Biochemist: The target is a thioredoxin-like fold domain-containing protein from Gammaproteobacteria: MKITLVKKIKLDGSHCKKCEEVQQKLEATGQIDLIDEVLIADERDPSSQGMEIASLFNVDRAPFFLVERDGEAPEIHTVYFKFVKEVLNQKTREEDESKEILNDNPDLDFL

The starting design is a 76-residue minibinder: SRLEVKYLLVLYAYYFVYSFFHFLFYGSMAALAEAISLAAKMEEAIKKLTPSDRKRFERLFNRLSKRMRKKYEALQ

A model of the two together, with the target as the first chain:
């Protein structure tokens, strides 16, 4: 199993806010050691590896995880807490996952 | 709590709609099984809502379903 993290660099040269938050969570938990590769989707360079992967899988968000398993179709994960639960098999809280989804999709707030 | 029920319902609905359209467009039996499980969880959570909150959830569910359908159509 190979896990690739794709992070975005915006047109102004700064990292996306969620990319930095997820990076910090990966480092704080030691999960970064389980990431095989980090690629950059540089909006200033459409040929950057991260931009090519995002285009290939029609991914409209960053960061995302590409999970590759022998003999299986590759998986894209844009929800960090779901990735931790299902790919890393680590315990998560459903409240944290739903808050992440609402932050990513504010139009789904009926609270 | 009531707030916790609403958070869980958003979670279940998001992944139900995702799994359902994944099954429709790619024929994944694993996605179908996941959708059935999530539907059961949504049904139990919906029973805990007031009638007003059920209507708000129905509107959210319809928006989510339309958006997810468009995303899957774009992948074709």
């Amino acid at each position: 199993m190979k896990i690739t993290l794709v992070k975005k660099i915006k047109l102004d040269g700064s990292h996306c806010k969620k990319c930095e938050e997820v990076q910090q969570k990966l480092e704080a938990t030691g999960q970064i050691d389980l990431i095989d590769e980090v690629l950059i989707a540089d909006e200033r360079d459409p040929s950057s590896q991260g931009m090519e992967i995002a285009s290939l899988f029609n991914v409209d968000r960053a960061p995302f995880f590409l999970v590759e398993r022998d003999g299986e179709a590759p998986e894209i994960h844009t929800v960090y807490f779901k990735f931790v639960k299902e790919v890393l098999n680590q315990k998560t809280r459903e409240e944290d996952e739903s808050k992440e989804i609402l932050n990513d999709n504010p139009d789904l707030d009926f609270l | 709590s009531r707030l916790e029920v609403k958070y869980l319902l958003v979670l279940y609905a998001y992944y139900f709609v995702y799994s359902f359209f994944h099954f429709l467009f790619y024929g994944s039996m694993a996605a179908l099984a996941e959708a059935i499980s999530l539907a059961a969880k949504m049904e139990e959570a919906i029973k805990k809502l007031t009638p007003s909150d059920r209507k708000r959830f129905e509107r959210l569910f319809n928006r989510l379903s339309k958006r997810m359908r468009k995303k899957y159509e774009a992948l074709q």

How does it sit?

Structural biologist: Every structure and every shift in binding here is computed, with no measurement to confirm it. The binder's helix 1 lies along the target's helical stretch from E94 to L102, while helix 3 meets target N105, D107 and L108. Side chains from both helices surround F110, on a target loop.

Biochemist: Then the start is our incumbent, the design to beat. What about L to Y at position 11, where the helix 1 leucine rests against target E94 and E97?

Structural biologist: That mutant is predicted to bind far worse. It has no reliable bound structure, so I can only infer that the ring is too bulky there.

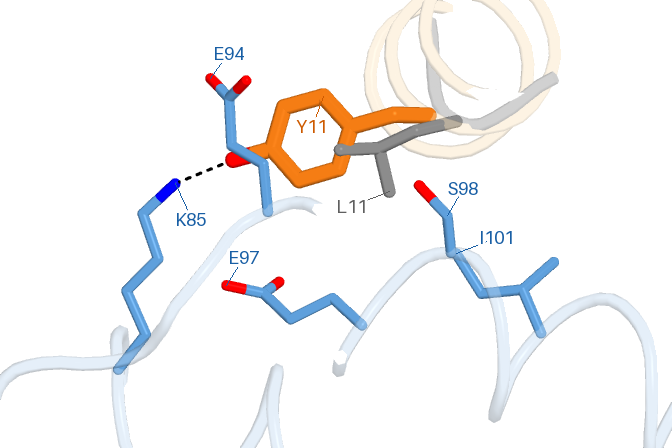
L to Y at position 11 near target E94, E97 and S98, with the old side chain gray, the new one orange and target residues blue. Each close-up shows one of several predicted models, with close polar atoms joined by dashes; the text follows the consensus of the predictions, so the two can differ.

Biochemist: And L to Y at position 9? That leucine touches target F110.

Structural biologist: It is expected to be a weaker binder. The tyrosine's placement is uncertain, but a rigid ring may fit beside F110 less easily than leucine.

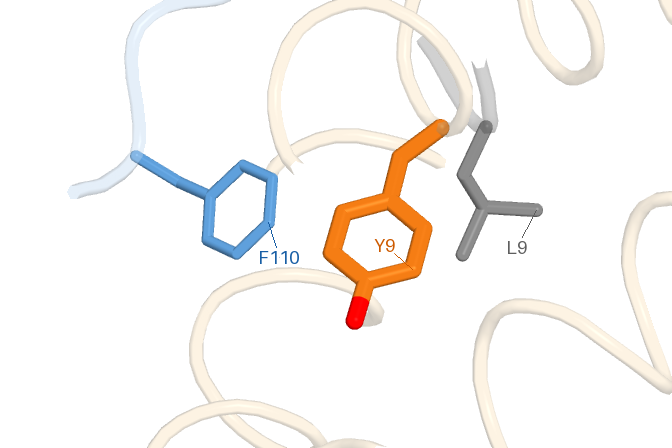
L to Y at position 9, beside target F110.

Biochemist: Binder Y14, also in helix 1, leans on target I101. What does Y to V at position 14 do?

Structural biologist: The prediction is much worse binding. No dependable contacts emerge, though valine plausibly lacks the reach to cover that greasy side chain.

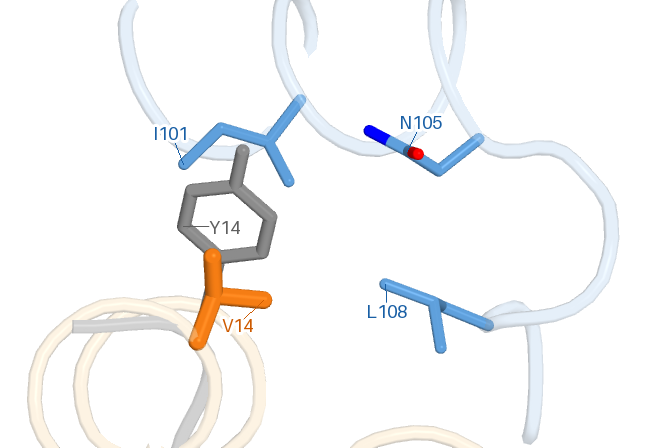
Y to V at position 14, overlaid on the incumbent's pose with target I101, N105 and L108.

Biochemist: In helix 3, R67 hydrogen-bonds to target N105 and forms a salt bridge with target D107. How about R to K at position 67?

Structural biologist: This one is predicted to bind worse, and its arrangement is unresolved. Lysine keeps the charge, so arginine's broad, hydrogen-bonding tip may be what matters.

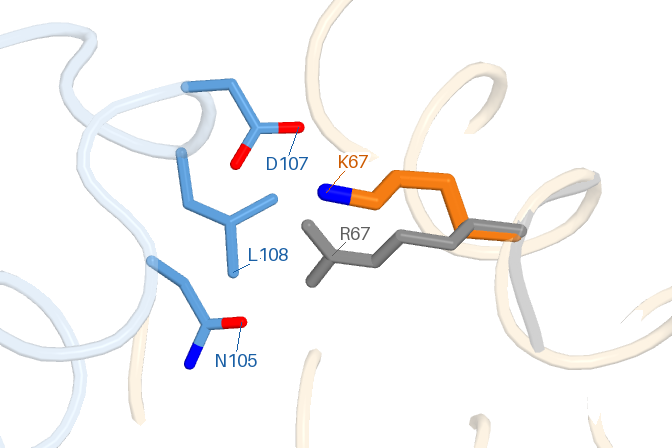
R to K at position 67, overlaid on the incumbent's pose with target N105, D107 and L108.

Biochemist: What about Y to L at position 14, again replacing the ring against target I101?

Structural biologist: A far weaker binder is expected, with no trustworthy geometry. Taken with valine, this suggests that hydrophobicity alone cannot replace tyrosine's long, flat side chain.

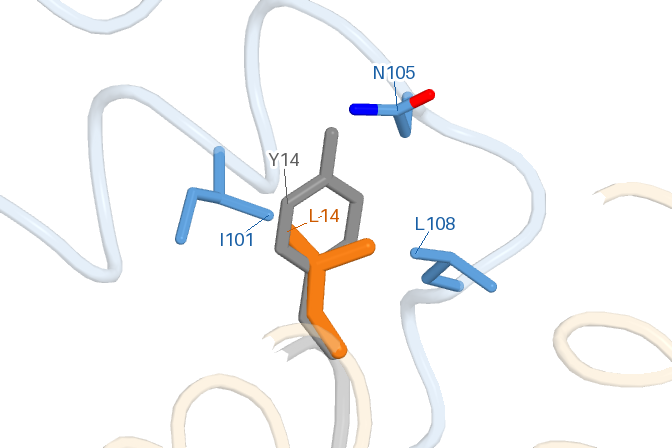
Y to L at position 14, overlaid on the incumbent's pose with target I101, N105 and L108.

Biochemist: And R to N at position 67, where arginine reaches target N105 and D107?

Structural biologist: It is predicted to bind worse. Its contacts are unclear, but asparagine is short and neutral, and like lysine it probably cannot reproduce arginine's bonding.

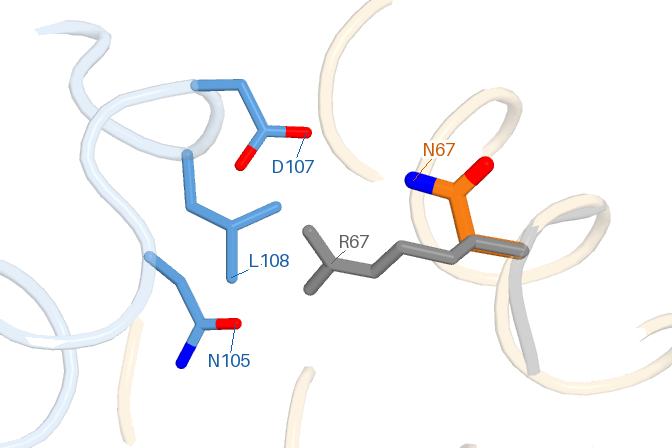
R to N at position 67, overlaid on the incumbent's pose with target N105, D107 and L108.

Biochemist: Take F to Y at position 57, whose helix 3 ring meets target F110.

Structural biologist: That is expected to be a weaker binder. Without a settled structure, my guess is that the added hydroxyl is costly in nonpolar surroundings.

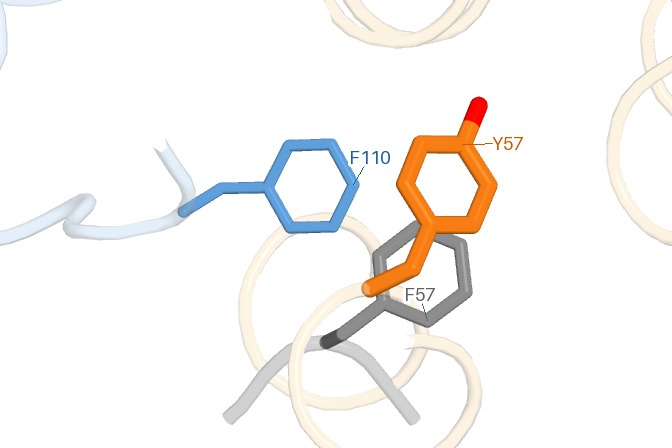
F to Y at position 57, beside target F110.

Biochemist: What about L to K at position 8? The helix 1 leucine lies against target E94.

Structural biologist: This mutant is predicted to bind better and becomes the incumbent. The lysine has no steady partner. Elsewhere, binder R2 gains contact with target L111 as binder Y7 loses it, and binder K6 forms a salt bridge with target D109. A positive charge may suit the acidic neighbourhood, though no direct contact establishes that.

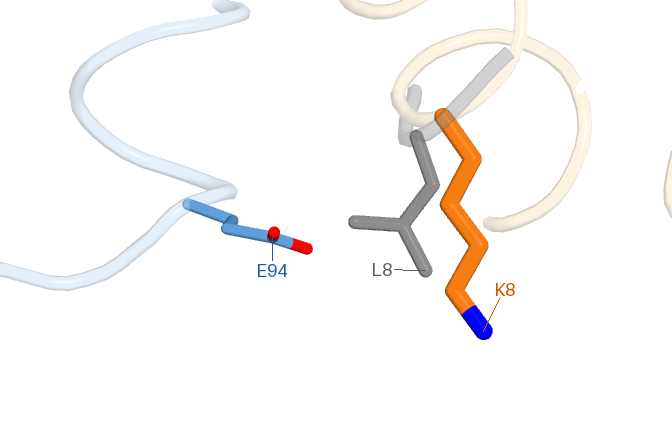
L to K at position 8, near target E94.

Biochemist: With K8 in place, what does L to F at position 64 do? That helix 3 leucine touches target L108.

Structural biologist: It is expected to be a stronger binder, so F64 is carried forward too. The ring still meets L108, while binder Y14 gains target V79 and L108, and binder V10 trades target F110 for I101. Binder K6 loses packing against target D109, as does binder L60 against L108. The larger side chain may settle both helices into a better fit.

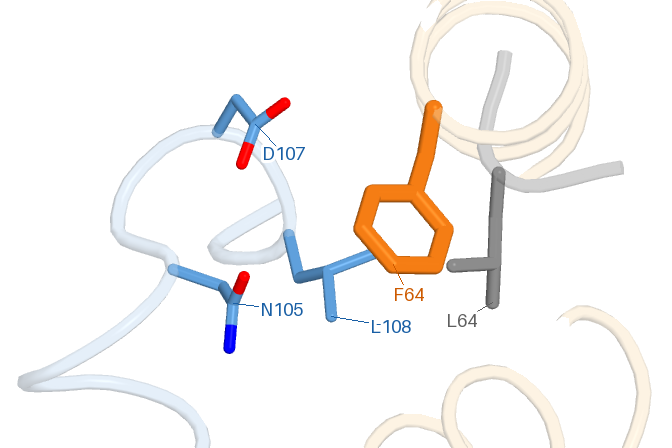
L to F at position 64, with target N105, D107 and L108.

Biochemist: And D to L at position 53, where the helix 3 aspartate contacts target L111?

Structural biologist: Predicted binding is about the same, and the incumbent stays. Leucine keeps that contact, and binder K8 pairs with target E94, but a greasier side chain here apparently adds little.

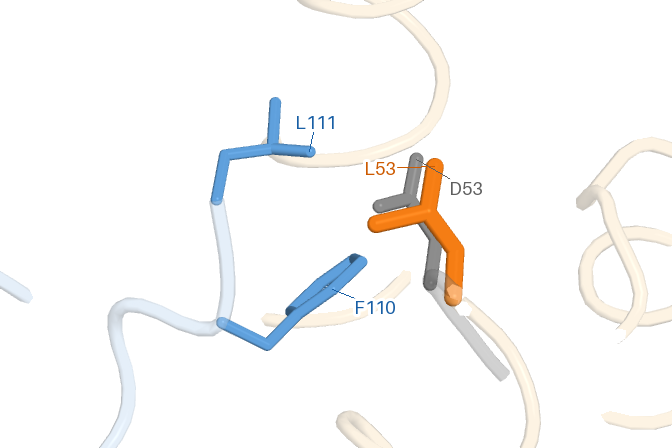
D to L at position 53, with target F110 and L111.

Biochemist: In helix 1, Y15 lies against target K82, E97 and I101, hydrogen-bonding to E97. What about Y to Q at position 15?

Structural biologist: It is predicted to bind far worse. Glutamine only grazes target F81, and among other shifts, binder Y14 loses target V79. Giving up both the ring's packing and its hydrogen bond is the likely cause.

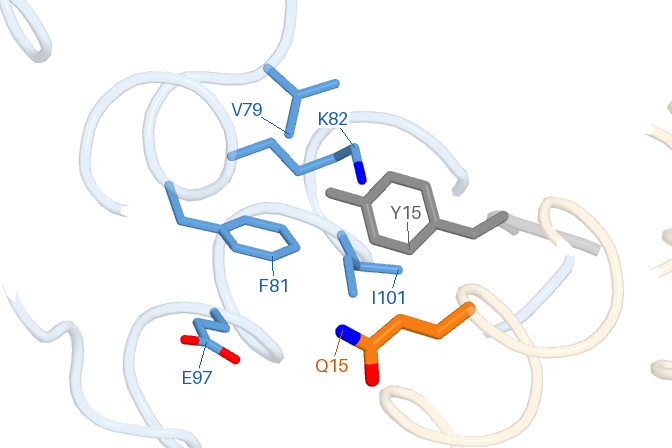
Y to Q at position 15, with target F81, K82, E97 and I101.

Biochemist: How does V to S at position 10 fare? The valine nestles against target I101 and L102.

Structural biologist: A weaker binder is expected. Serine keeps L102 but loses I101, and is probably too small and polar for that hydrophobic patch.

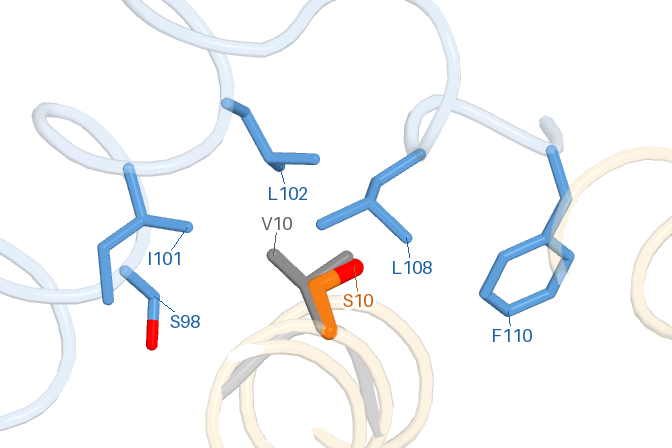
V to S at position 10, with target S98, I101 and L102.

Biochemist: What about R to P at position 63? In the incumbent, that arginine just brushes target D107.

Structural biologist: The mutant is predicted to bind about equally well, so it isn't kept. Proline makes no lasting contact, while binder K8 pairs with target E94 and binder F64 reaches target N105. Proline usually strains a helix, and the contacts don't clearly explain the tolerance.

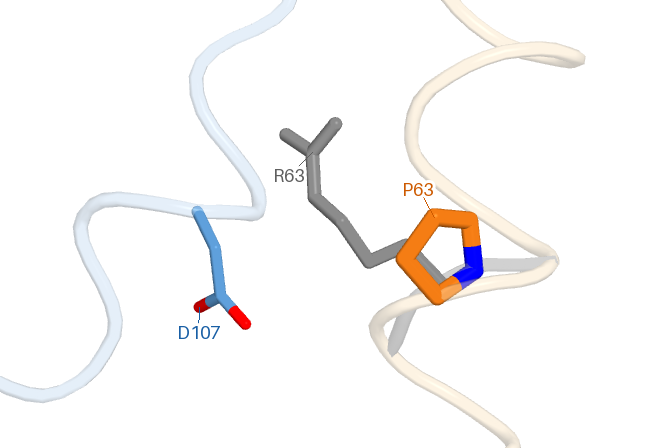
R to P at position 63, near target D107.

Biochemist: And L to S at position 60, where the helix 3 leucine sits against target F110?

Structural biologist: That is expected to be a far stronger binder, and it becomes the incumbent. Serine touches target L108 and hydrogen-bonds to the backbone of target D109. Binder K8 pairs with target E94, binder V10 reaches target S98, and binder Y7 trades target L102 for L111. Binder R2 loses L111, and binder K6 its salt bridge. A small hydroxyl-bearing side chain probably lets the target's loop approach while satisfying its backbone.

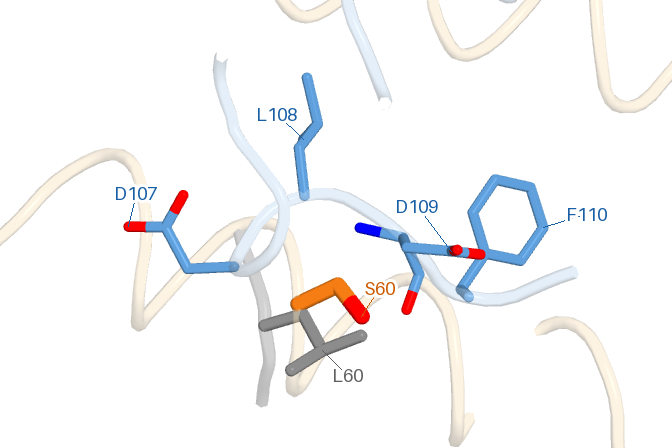
L to S at position 60, with target L108, D109 and F110.

Biochemist: What does Y to R at position 15 do, given the tyrosine's contacts with target K82, E97 and I101?

Structural biologist: Much worse binding is predicted. Arginine keeps K82 and forms salt bridges with target E86 and E97, but loses I101 and approaches the like charge of target K85. Binder K8 also loses its salt bridge. As with glutamine, a polar side chain seems a poor substitute for the ring.

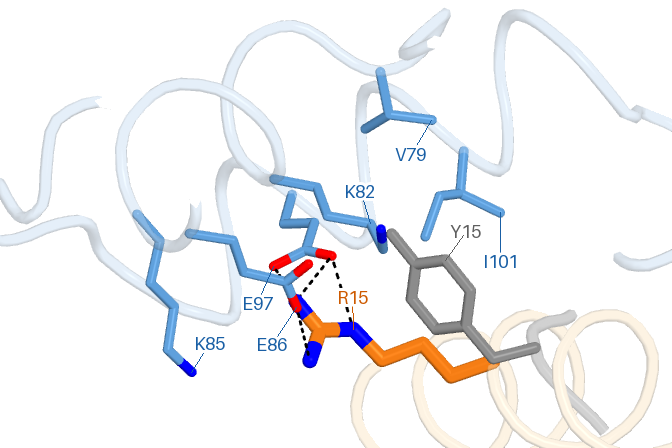
Y to R at position 15, with target K82, K85, E86, E97 and I101.

Biochemist: And L to F at position 9, replacing the leucine against target F110?

Structural biologist: It is predicted to bind worse. The new ring still meets F110, which gains binder S60 but loses binder V10. Binder K6 regains its salt bridge, while binder Y7 loses target L111. Together with tyrosine, this suggests that a ring here disturbs the packing around F110.

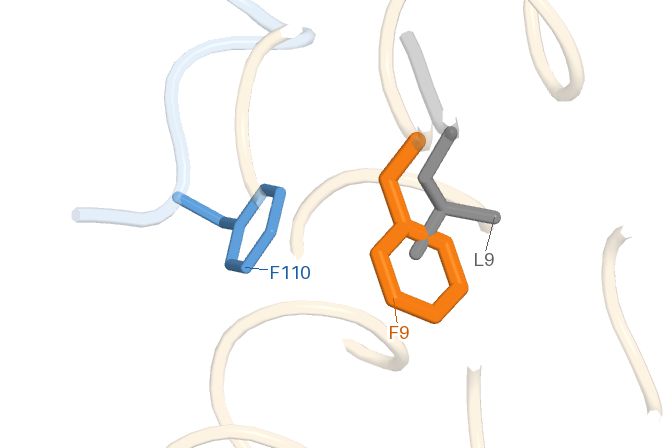
L to F at position 9, beside target F110.

Biochemist: Which design ranks highest overall?

Structural biologist: The one combining L to K at position 8, L to F at position 64 and L to S at position 60: SRLEVKYKLVLYAYYFVYSFFHFLFYGSMAALAEAISLAAKMEEAIKKLTPSDRKRFERSFNRFSKRMRKKYEALQ

It is predicted to bind far better than the start, with a confidently modelled interface.

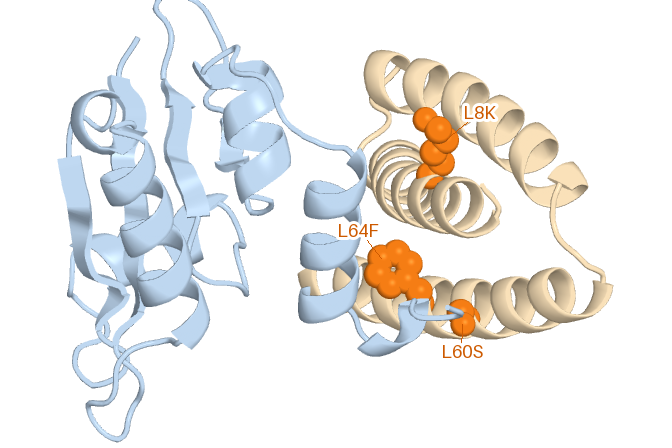
The whole final complex, with the target pale blue, the binder pale orange and side chains that differ from the start as orange spheres.

Biochemist: So what does this target want from a binder?

Structural biologist: On binder helix 1, the predictions favor tyrosines at 14 and 15 over target I101, compact hydrophobic residues at 10 and 11, and lysine at 8 near target E94. Around target F110, they favor the binder's leucine at 9 and phenylalanine at 57. Further along helix 3, they prefer serine at 60 for the target's loop backbone, phenylalanine at 64 against target L108, and arginine at 67 for target N105 and D107. Binder positions 53 and 63 look more tolerant, on one swap each.

The largest predicted penalties come from replacing the tyrosine at 14 or 15, or putting one at 11. Rings at 9, serine at 10, tyrosine at 57, and lysine or asparagine at 67 are also disfavored.